# Shaping a minibinder against a DUF2019 domain-containing protein

Target, a DUF2019 domain-containing protein from Eubacteriales: MSDINAIILEFVDASINNGIAQENGNSNQANKFYRVIQKKIKWLNEHGEICNPIFLKLLHHENDYVRYYTACALLHAKNNDALDTLLALTEKKGLVGFSSKMTIKEYKEGNI

Starting binder, 76 residues: MVLENIHERIYRLARSISSLDEREEFLEEILEDAEEYQEAYRESGGPNGPPAIEFLEEIKIVLSAMLADVRAKKRR

Predicted starting complex, target first:
Amino acid sequence: MSDINAIILEFVDASINNGIAQENGNSNQANKFYRVIQKKIKWLNEHGEICNPIFLKLLHHENDYVRYYTACALLHAKNNDALDTLLALTEKKGLVGFSSKMTIKEYKEGNI
Amino acid sequence: MVLENIHERIYRLARSISSLDEREEFLEEILEDAEEYQEAYRESGGPNGPPAIEFLEEIKIVLSAMLADVRAKKRR
């Protein structure tokens, strides 16, 4: 069955392209890919696949935005590696580091 | 959720902190973070720097206004 593999590939591609769009200041394109990312995360949750080992491995993906969005998706699952991934991302220069700090603050305050 | 509605996210977090001292500290931390990321973009000199620098400047303006309000409330 290709559904889970296709979903994860689409999530990865959307995460990478979202990052490119954000760094280029192309907010329309960034929002477009963000919606794809959210749709794929929703699918994974609805089908009980959020903890699928292939998805979990994305916490170690080479792309900062893939790691960021994977960690965000896993925060509600109480995955200890997700928070560690976000903490490491805060050391990155640029928008992903800033966003990671914001997400950590939101998580600690119970807002997510 | 990266950068989407970031101004609303900052506002909501700040309002959730009832202590004016803690709210000021929170806002100062975010402002310092924005300045550090902005400077990192300036130092890198890459083609993606100017849009990120401009966006972070907008965030800094909002944060400075919120800080001024908190500090005014503390001075009574």

The site is mostly helical, spanning parts of target Gln22 to Gln38, Tyr68 and Tyr69, and Thr90 to Asn111. All structures and binding effects here are model predictions, and experiments might show otherwise. Each round changes the incumbent, the best binder so far, which initially has no reliable pose on the target.

## Round 1: N5Q/Y37K

Problem: Indicate whether N5Q/Y37K raises, lowers, or preserves predicted binding.

Solution: It raises predicted binding and becomes the incumbent. A definite pose emerges, with Lys37 in helix 2 hydrogen-bonding to the target's Thr90 backbone and resting against Lys93 and Gly97. Gln5 in helix 1 only grazes target Tyr34. Lysine's long reach may help, though the two changes are not separated.

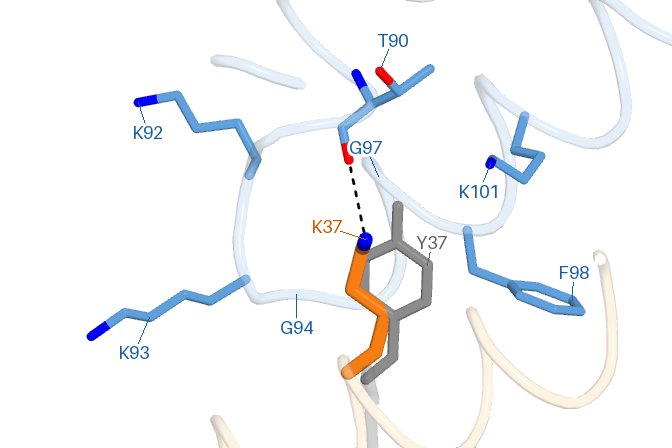
Y37K near target Thr90, Lys93 and Gly97, with the old side chain gray, the new one orange and target residues blue. Only one of the repeated predictions is pictured each time, with dashes for its possible hydrogen bonds; a bond that most other predictions lack is treated as absent in the text.

## Round 2: R9Q

Problem: Does R9Q weaken or strengthen the binder's modelled grip?

Solution: It strengthens the modelled grip and is kept. In helix 1, Arg9 forms a salt bridge with target Glu106, whereas Gln9 hydrogen-bonds to target Tyr68, Thr103 and Glu106 and lies against Met102. Binder Glu4 also gains a salt bridge to target Arg35. A shorter, neutral polar side chain seems to fit position 9 better.

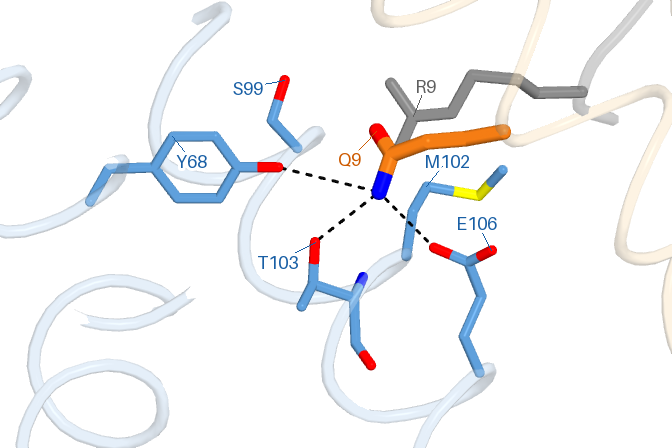
R9Q among target Tyr68, Met102, Thr103 and Glu106.

## Round 3: M1Q/E4S/A34G

Problem: Should the M1Q/E4S/A34G variant be expected to bind worse than the incumbent?

Solution: Yes, it is predicted to bind worse. Ser4 in helix 1 gives up glutamate's salt bridge to target Arg35, and Gly34 in helix 2 loses most of alanine's contact with target Phe98. Position 1 loses only fleeting contacts. Either shortened side chain could be responsible, and glycine also tends to destabilize helices.

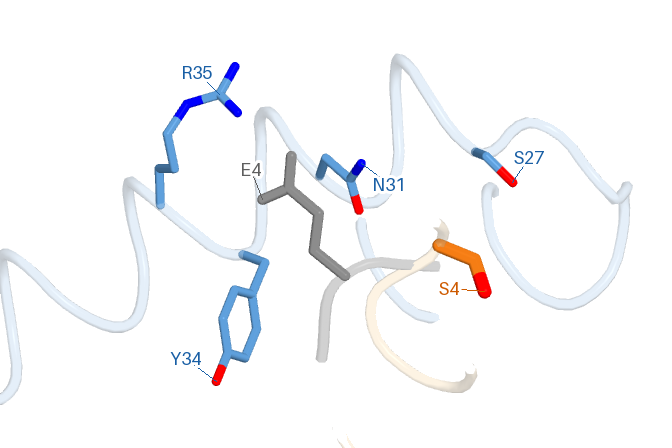
E4S near target Ser27, Asn31 and Arg35.

## Round 4: R12Q/F26L/A34S

Problem: Does R12Q/F26L/A34S raise, lower, or preserve predicted binding?

Solution: It lowers predicted binding sharply, leaving no reliable pose. In the incumbent, Arg12 in helix 1 pairs with target Glu106, while Phe26 and Ala34 in helix 2 rest on target Lys105 and Phe98. The lost charge, smaller hydrophobic surface and added hydroxyl could each contribute.

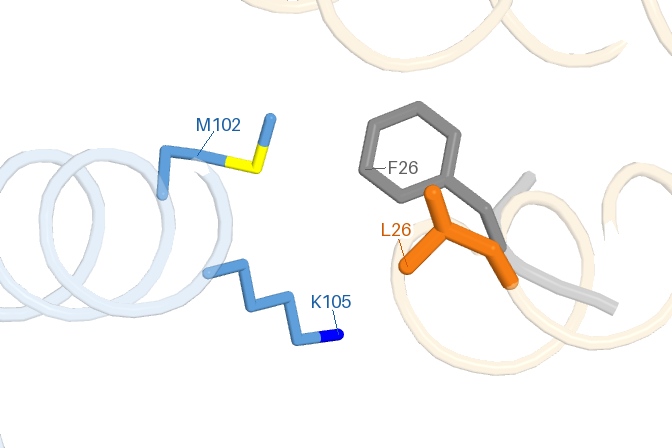
F26L beside target Met102 and Lys105.

## Round 5: L3Y/E4R/R12F/K37E

Problem: What does L3Y/E4R/R12F/K37E do to the modelled grip?

Solution: It greatly weakens the modelled grip, and no convincing pose remains. Arg4 would face target Arg35 with like charge, Phe12 cannot form a salt bridge with target Glu106, and Glu37 reverses lysine's charge. Tyr3 adds bulk where the loop's leucine meets target Gln22, Ser27 and Leu95. No single cause can be assigned.

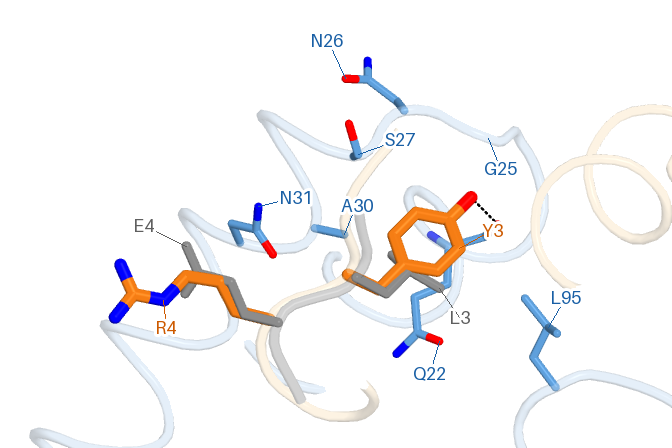
L3Y and E4R near target Gln22, Ser27, Asn31 and Leu95.

## Round 6: Q5R/Q9S/N48T

Problem: Is Q5R/Q9S/N48T predicted to bind worse than the incumbent?

Solution: No, about the same, so the incumbent stays. Arg5 loses glutamine's hydrogen bonds to target Tyr68 and Ser99, Ser9 retains the one to Glu106, and loop residue 48 still touches target Glu23. New packing by binder Leu13 and Ala52 may offset the losses.

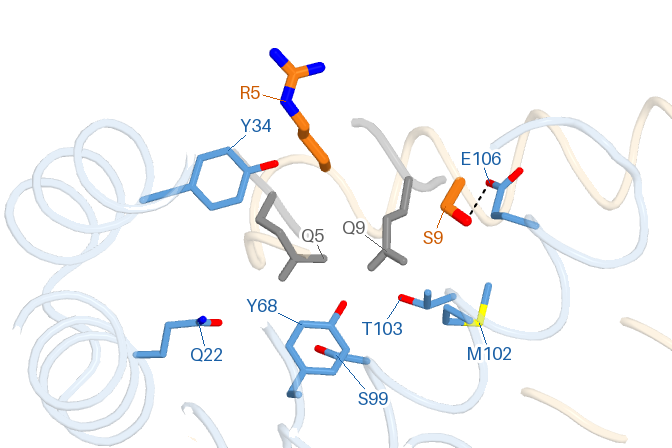
Q9S and Q5R near target Tyr68, Ser99 and Glu106.

## Round 7: I30V/A40E

Problem: Indicate whether I30V/A40E raises, lowers, or preserves predicted binding.

Solution: It lowers predicted binding. In helix 2, Val30 keeps isoleucine's contact with target Phe98 and adds Met102 and Lys105, but Glu40 loses alanine's contact with target Lys93. Binder Lys37 also stops packing there. With gains and losses mixed, the contacts do not clearly explain the decline.

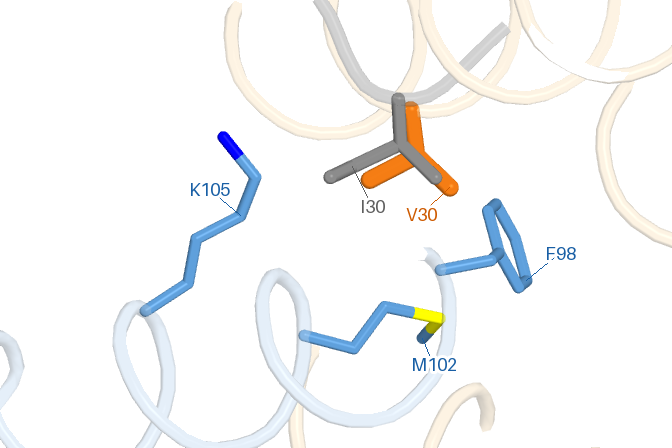
I30V beside target Phe98, Met102 and Lys105.

## Round 8: L13V/A52V

Problem: Does L13V/A52V loosen or tighten the modelled grip?

Solution: It tightens the modelled grip and becomes the incumbent. Val13 in helix 1 keeps leucine's contacts with target Met102, Lys105 and Glu106. Val52 in helix 3 still touches target Glu23 and now reaches Leu95. That added hydrophobic contact is a plausible benefit, though either change could matter.

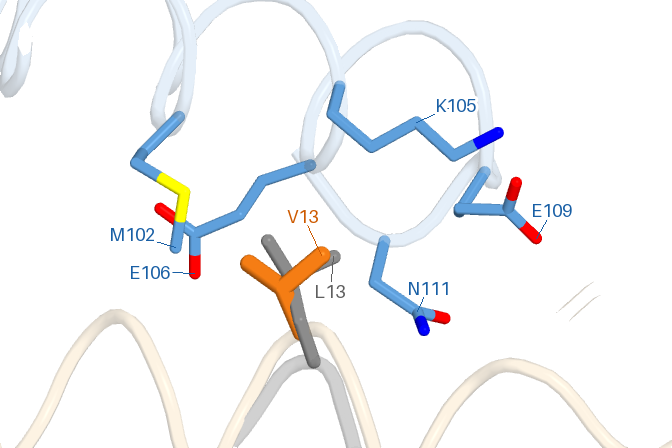
L13V near target Met102, Lys105 and Glu106.

## Round 9: S64A

Problem: Should S64A be expected to bind worse than the incumbent?

Solution: No, predicted binding is about the same, and Ser64 stays. Neither serine nor alanine at this helix 3 position makes lasting contact with the target, which probably explains the indifference.

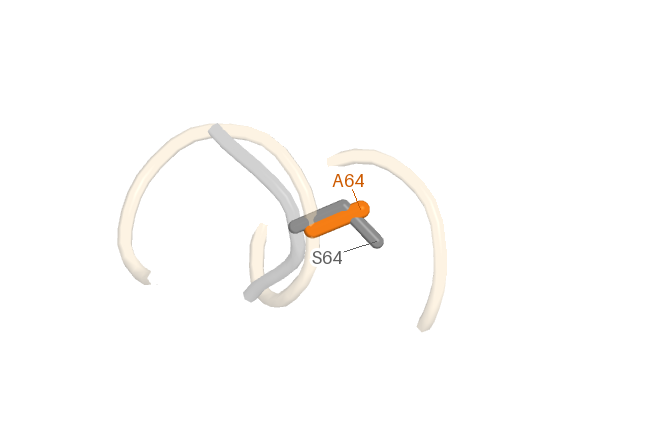
S64A, with no target residue close enough to draw.

## Round 10: V2A/S44E/F55A/L56F

Problem: Does V2A/S44E/F55A/L56F raise, lower, or preserve predicted binding?

Solution: It raises predicted binding, and all four changes are carried forward. Glu44 in helix 2 turns a glancing contact with target Lys93 into a salt bridge. In helix 3, Ala55 keeps only target Leu95 among phenylalanine's partners, while Phe56 extends from Leu95 to Gly94 and Phe98. Ala2 loses a backbone hydrogen bond to target Asn31. The charge pair and relocated ring may outweigh the losses.

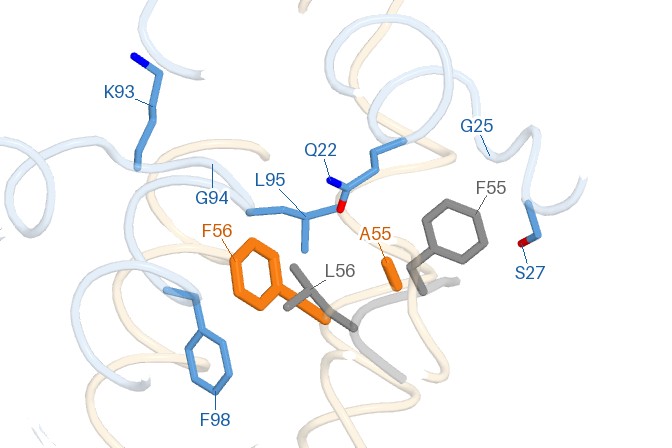
L56F and F55A near target Gly94, Leu95 and Phe98.

## Round 11: E22R/I30V/A40E

Problem: Does E22R/I30V/A40E weaken or strengthen the modelled grip?

Solution: It strengthens the modelled grip and becomes the incumbent. In helix 2, Arg22 forms a salt bridge with target Glu109, where glutamate has no steady partner. Val30 touches target Phe98 and Lys105, and Glu40 only brushes Lys93. Since I30V/A40E fares worse in round 7, Arg22 is the likely source of the gain, although the surrounding binder has also changed.

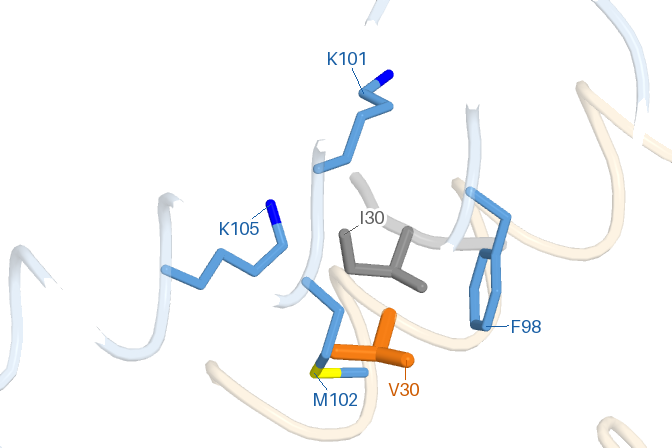
I30V near target Phe98, Lys101, Met102 and Lys105.

## Round 12: E4D/Q9R/V13I/F56L

Problem: Is E4D/Q9R/V13I/F56L predicted to bind worse than the incumbent?

Solution: Yes, predicted binding is worse. The shorter Asp4 loses the salt bridge to target Arg35, and Leu56 retains Leu95 but loses Gly94 and Phe98. Arg9 regains its bridge to target Glu106 and Ile13 adds Met102, without rescuing the design. The result agrees with round 2's preference for glutamine but does not isolate it.

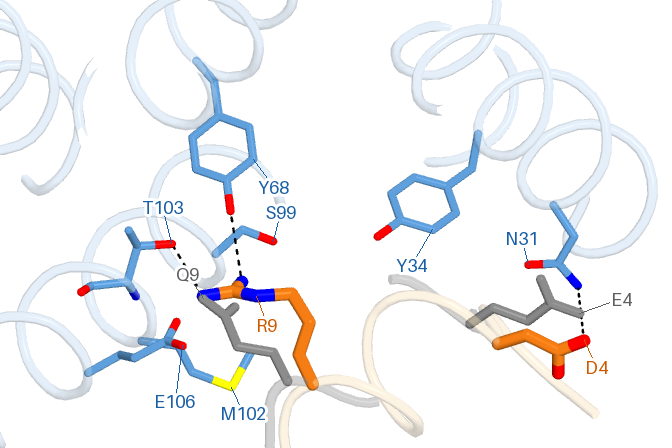
Q9R and E4D near target Asn31, Tyr68, Thr103 and Glu106.

## Round 13: E8A/P47A

Problem: Indicate whether E8A/P47A raises, lowers, or preserves predicted binding.

Solution: It preserves predicted binding, and the incumbent stands. Glu8 in helix 1 only skims target Tyr34 and Gln38, and loop residue Pro47 has no steady partner. Neither alanine engages the target, so little seems to be at stake.

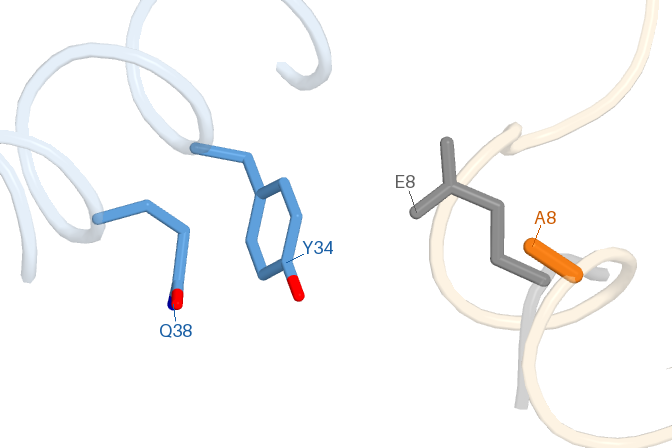
E8A near target Tyr34 and Gln38.

## Round 14: R22K/V30W

Problem: How does R22K/V30W affect the modelled grip?

Solution: It weakens the modelled grip greatly. Lys22 stays positive but loses the salt bridge to target Glu109. Trp30 adds contacts with target Lys101 and Met102, while binder Asp33 loses its bridge to Lys105. Tryptophan may crowd the neighboring charge pair, and lysine may lack arginine's reach.

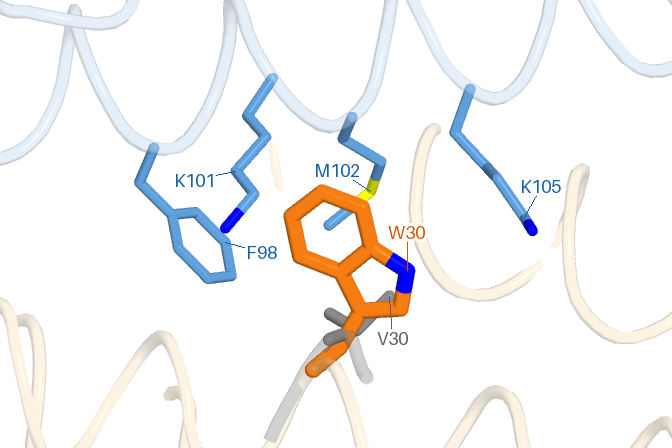
V30W among target Phe98, Lys101, Met102 and Lys105.

## Round 15: Y41W/F56N

Problem: Should Y41W/F56N be expected to bind worse than the incumbent?

Solution: Yes, it is predicted to bind far worse. Trp41 in helix 2 keeps tyrosine's contact with target Gly94 and adds Lys93, but Asn56 loses hold of Gly94, Leu95 and Phe98. A small polar residue facing this greasy patch is the likelier culprit, though tryptophan's bulk could contribute.

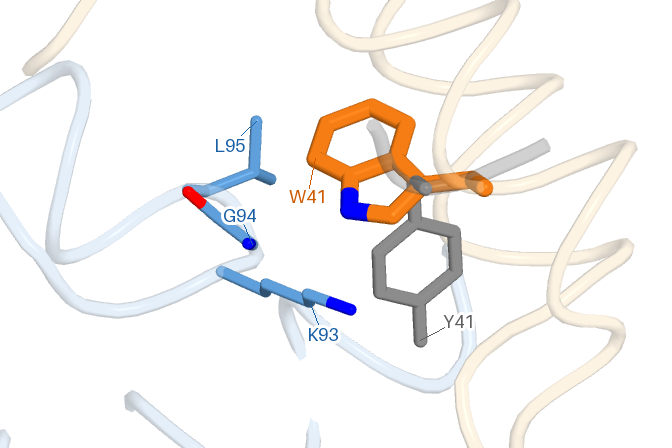
Y41W beside target Lys93, Gly94 and Leu95.

## Round 16: I59F

Problem: Does I59F raise, lower, or preserve predicted binding?

Solution: It lowers predicted binding sharply. Both side chains at this helix 3 position touch target Phe98, but with phenylalanine the pose shifts, and binder Met1 and Leu3 lose their contacts with target Ser27. The ring is probably too large for the space isoleucine fills.

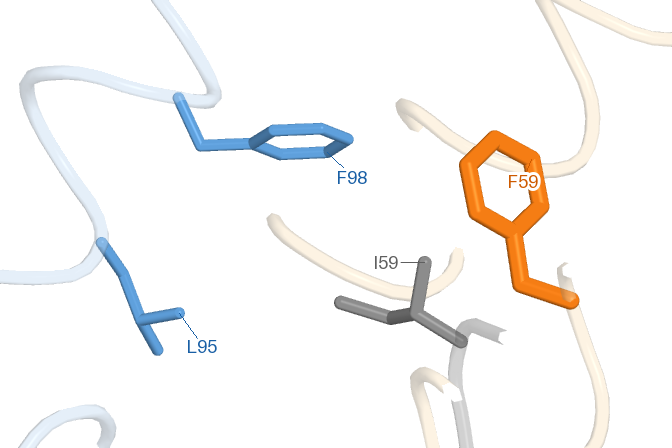
I59F near target Leu95 and Phe98.

## Round 17: E29W/N48Y/P51K

Problem: Does E29W/N48Y/P51K weaken or strengthen the modelled grip?

Solution: It weakens the modelled grip considerably. Trp29 in helix 2 trades a salt bridge with target Lys105 for packing on Lys101. Tyr48 loses asparagine's hydrogen bond to target Asn24, while Lys51 in helix 3 still touches that residue. Binder Glu4 also loses its bridge to target Arg35. Bulk seems a poor substitute for these polar pairings.

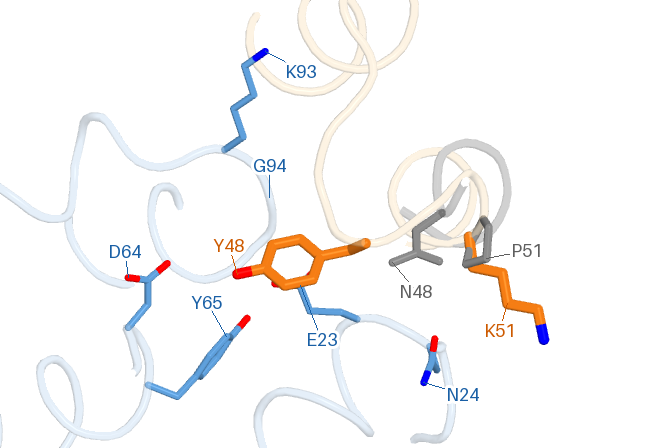
N48Y and P51K near target Glu23 and Asn24, with the old binder laid onto the new pose.

## Round 18: I17D/P51Y

Problem: Is I17D/P51Y predicted to bind worse than the incumbent?

Solution: No, about the same, and it is not adopted. Loop residue 17 loses its contact with target Glu109, while Tyr51 touches target Gly25 as well as Asn24. These effects may cancel, or both positions may be tolerant.

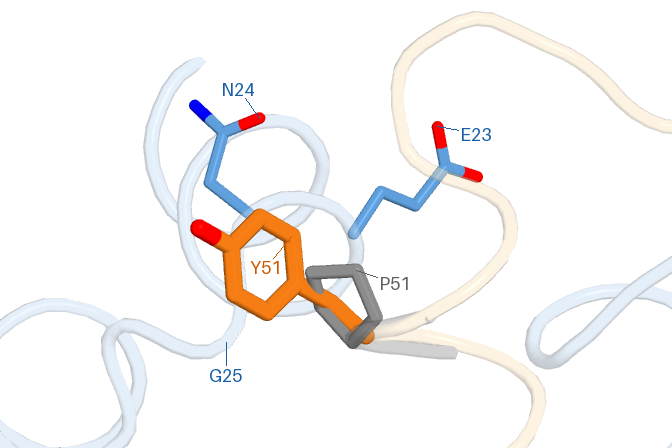
P51Y near target Glu23, Asn24 and Gly25.

## What this target wants

The best design is that of round 11, which combines the changes from rounds 1, 2, 8, 10 and 11. It is predicted to bind far better than the start, with a confidently modelled interface.

Its sequence: MALEQIHEQIYRVARSISSLDRREEFLEEVLEDAEEKQEEYREEGGPNGPPVIEAFEEIKIVLSAMLADVRAKKRR

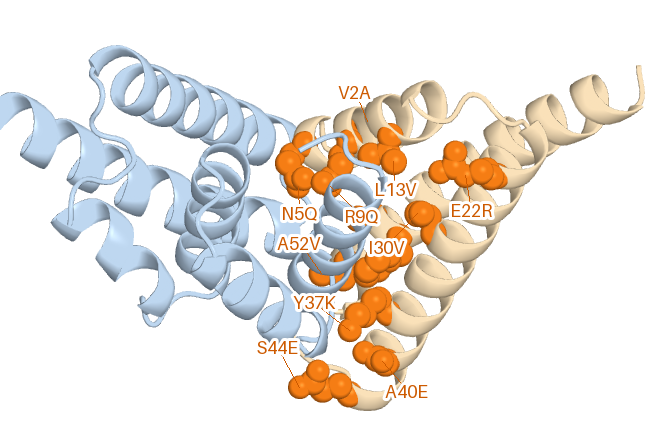
The whole final complex, target pale blue and binder pale orange, with side chains that differ from the start as orange spheres.

The predictions favor closely fitted hydrophobic side chains around target Leu95, Phe98 and Met102. The binder supplies Ile6, Ile10, Val30, Ala34, Ala55, Phe56 and Ile59. An aromatic ring appears welcome at position 56 but not at 59.

Around that core, the favored design matches charges: binder Glu4 with target Arg35, Arg12 with Glu106, Arg22 with Glu109, Glu29 with Lys105, Asp33 with Lys101 and Lys105, and Glu44 with Lys93. Binder Lys37 reaches the target backbone at Thr90 and Lys92. A neutral polar residue suits position 9, where glutamine hydrogen-bonds to target Thr103 and Glu106. Binder positions 8, 47 and 64 appear tolerant.

The predictions argue against shortening, removing or reversing the paired charges, making position 56 small and polar, and putting large rings at 30 or 59. Of these warnings, only the one about position 59 rests on a single change; the others are inferred from changes made together.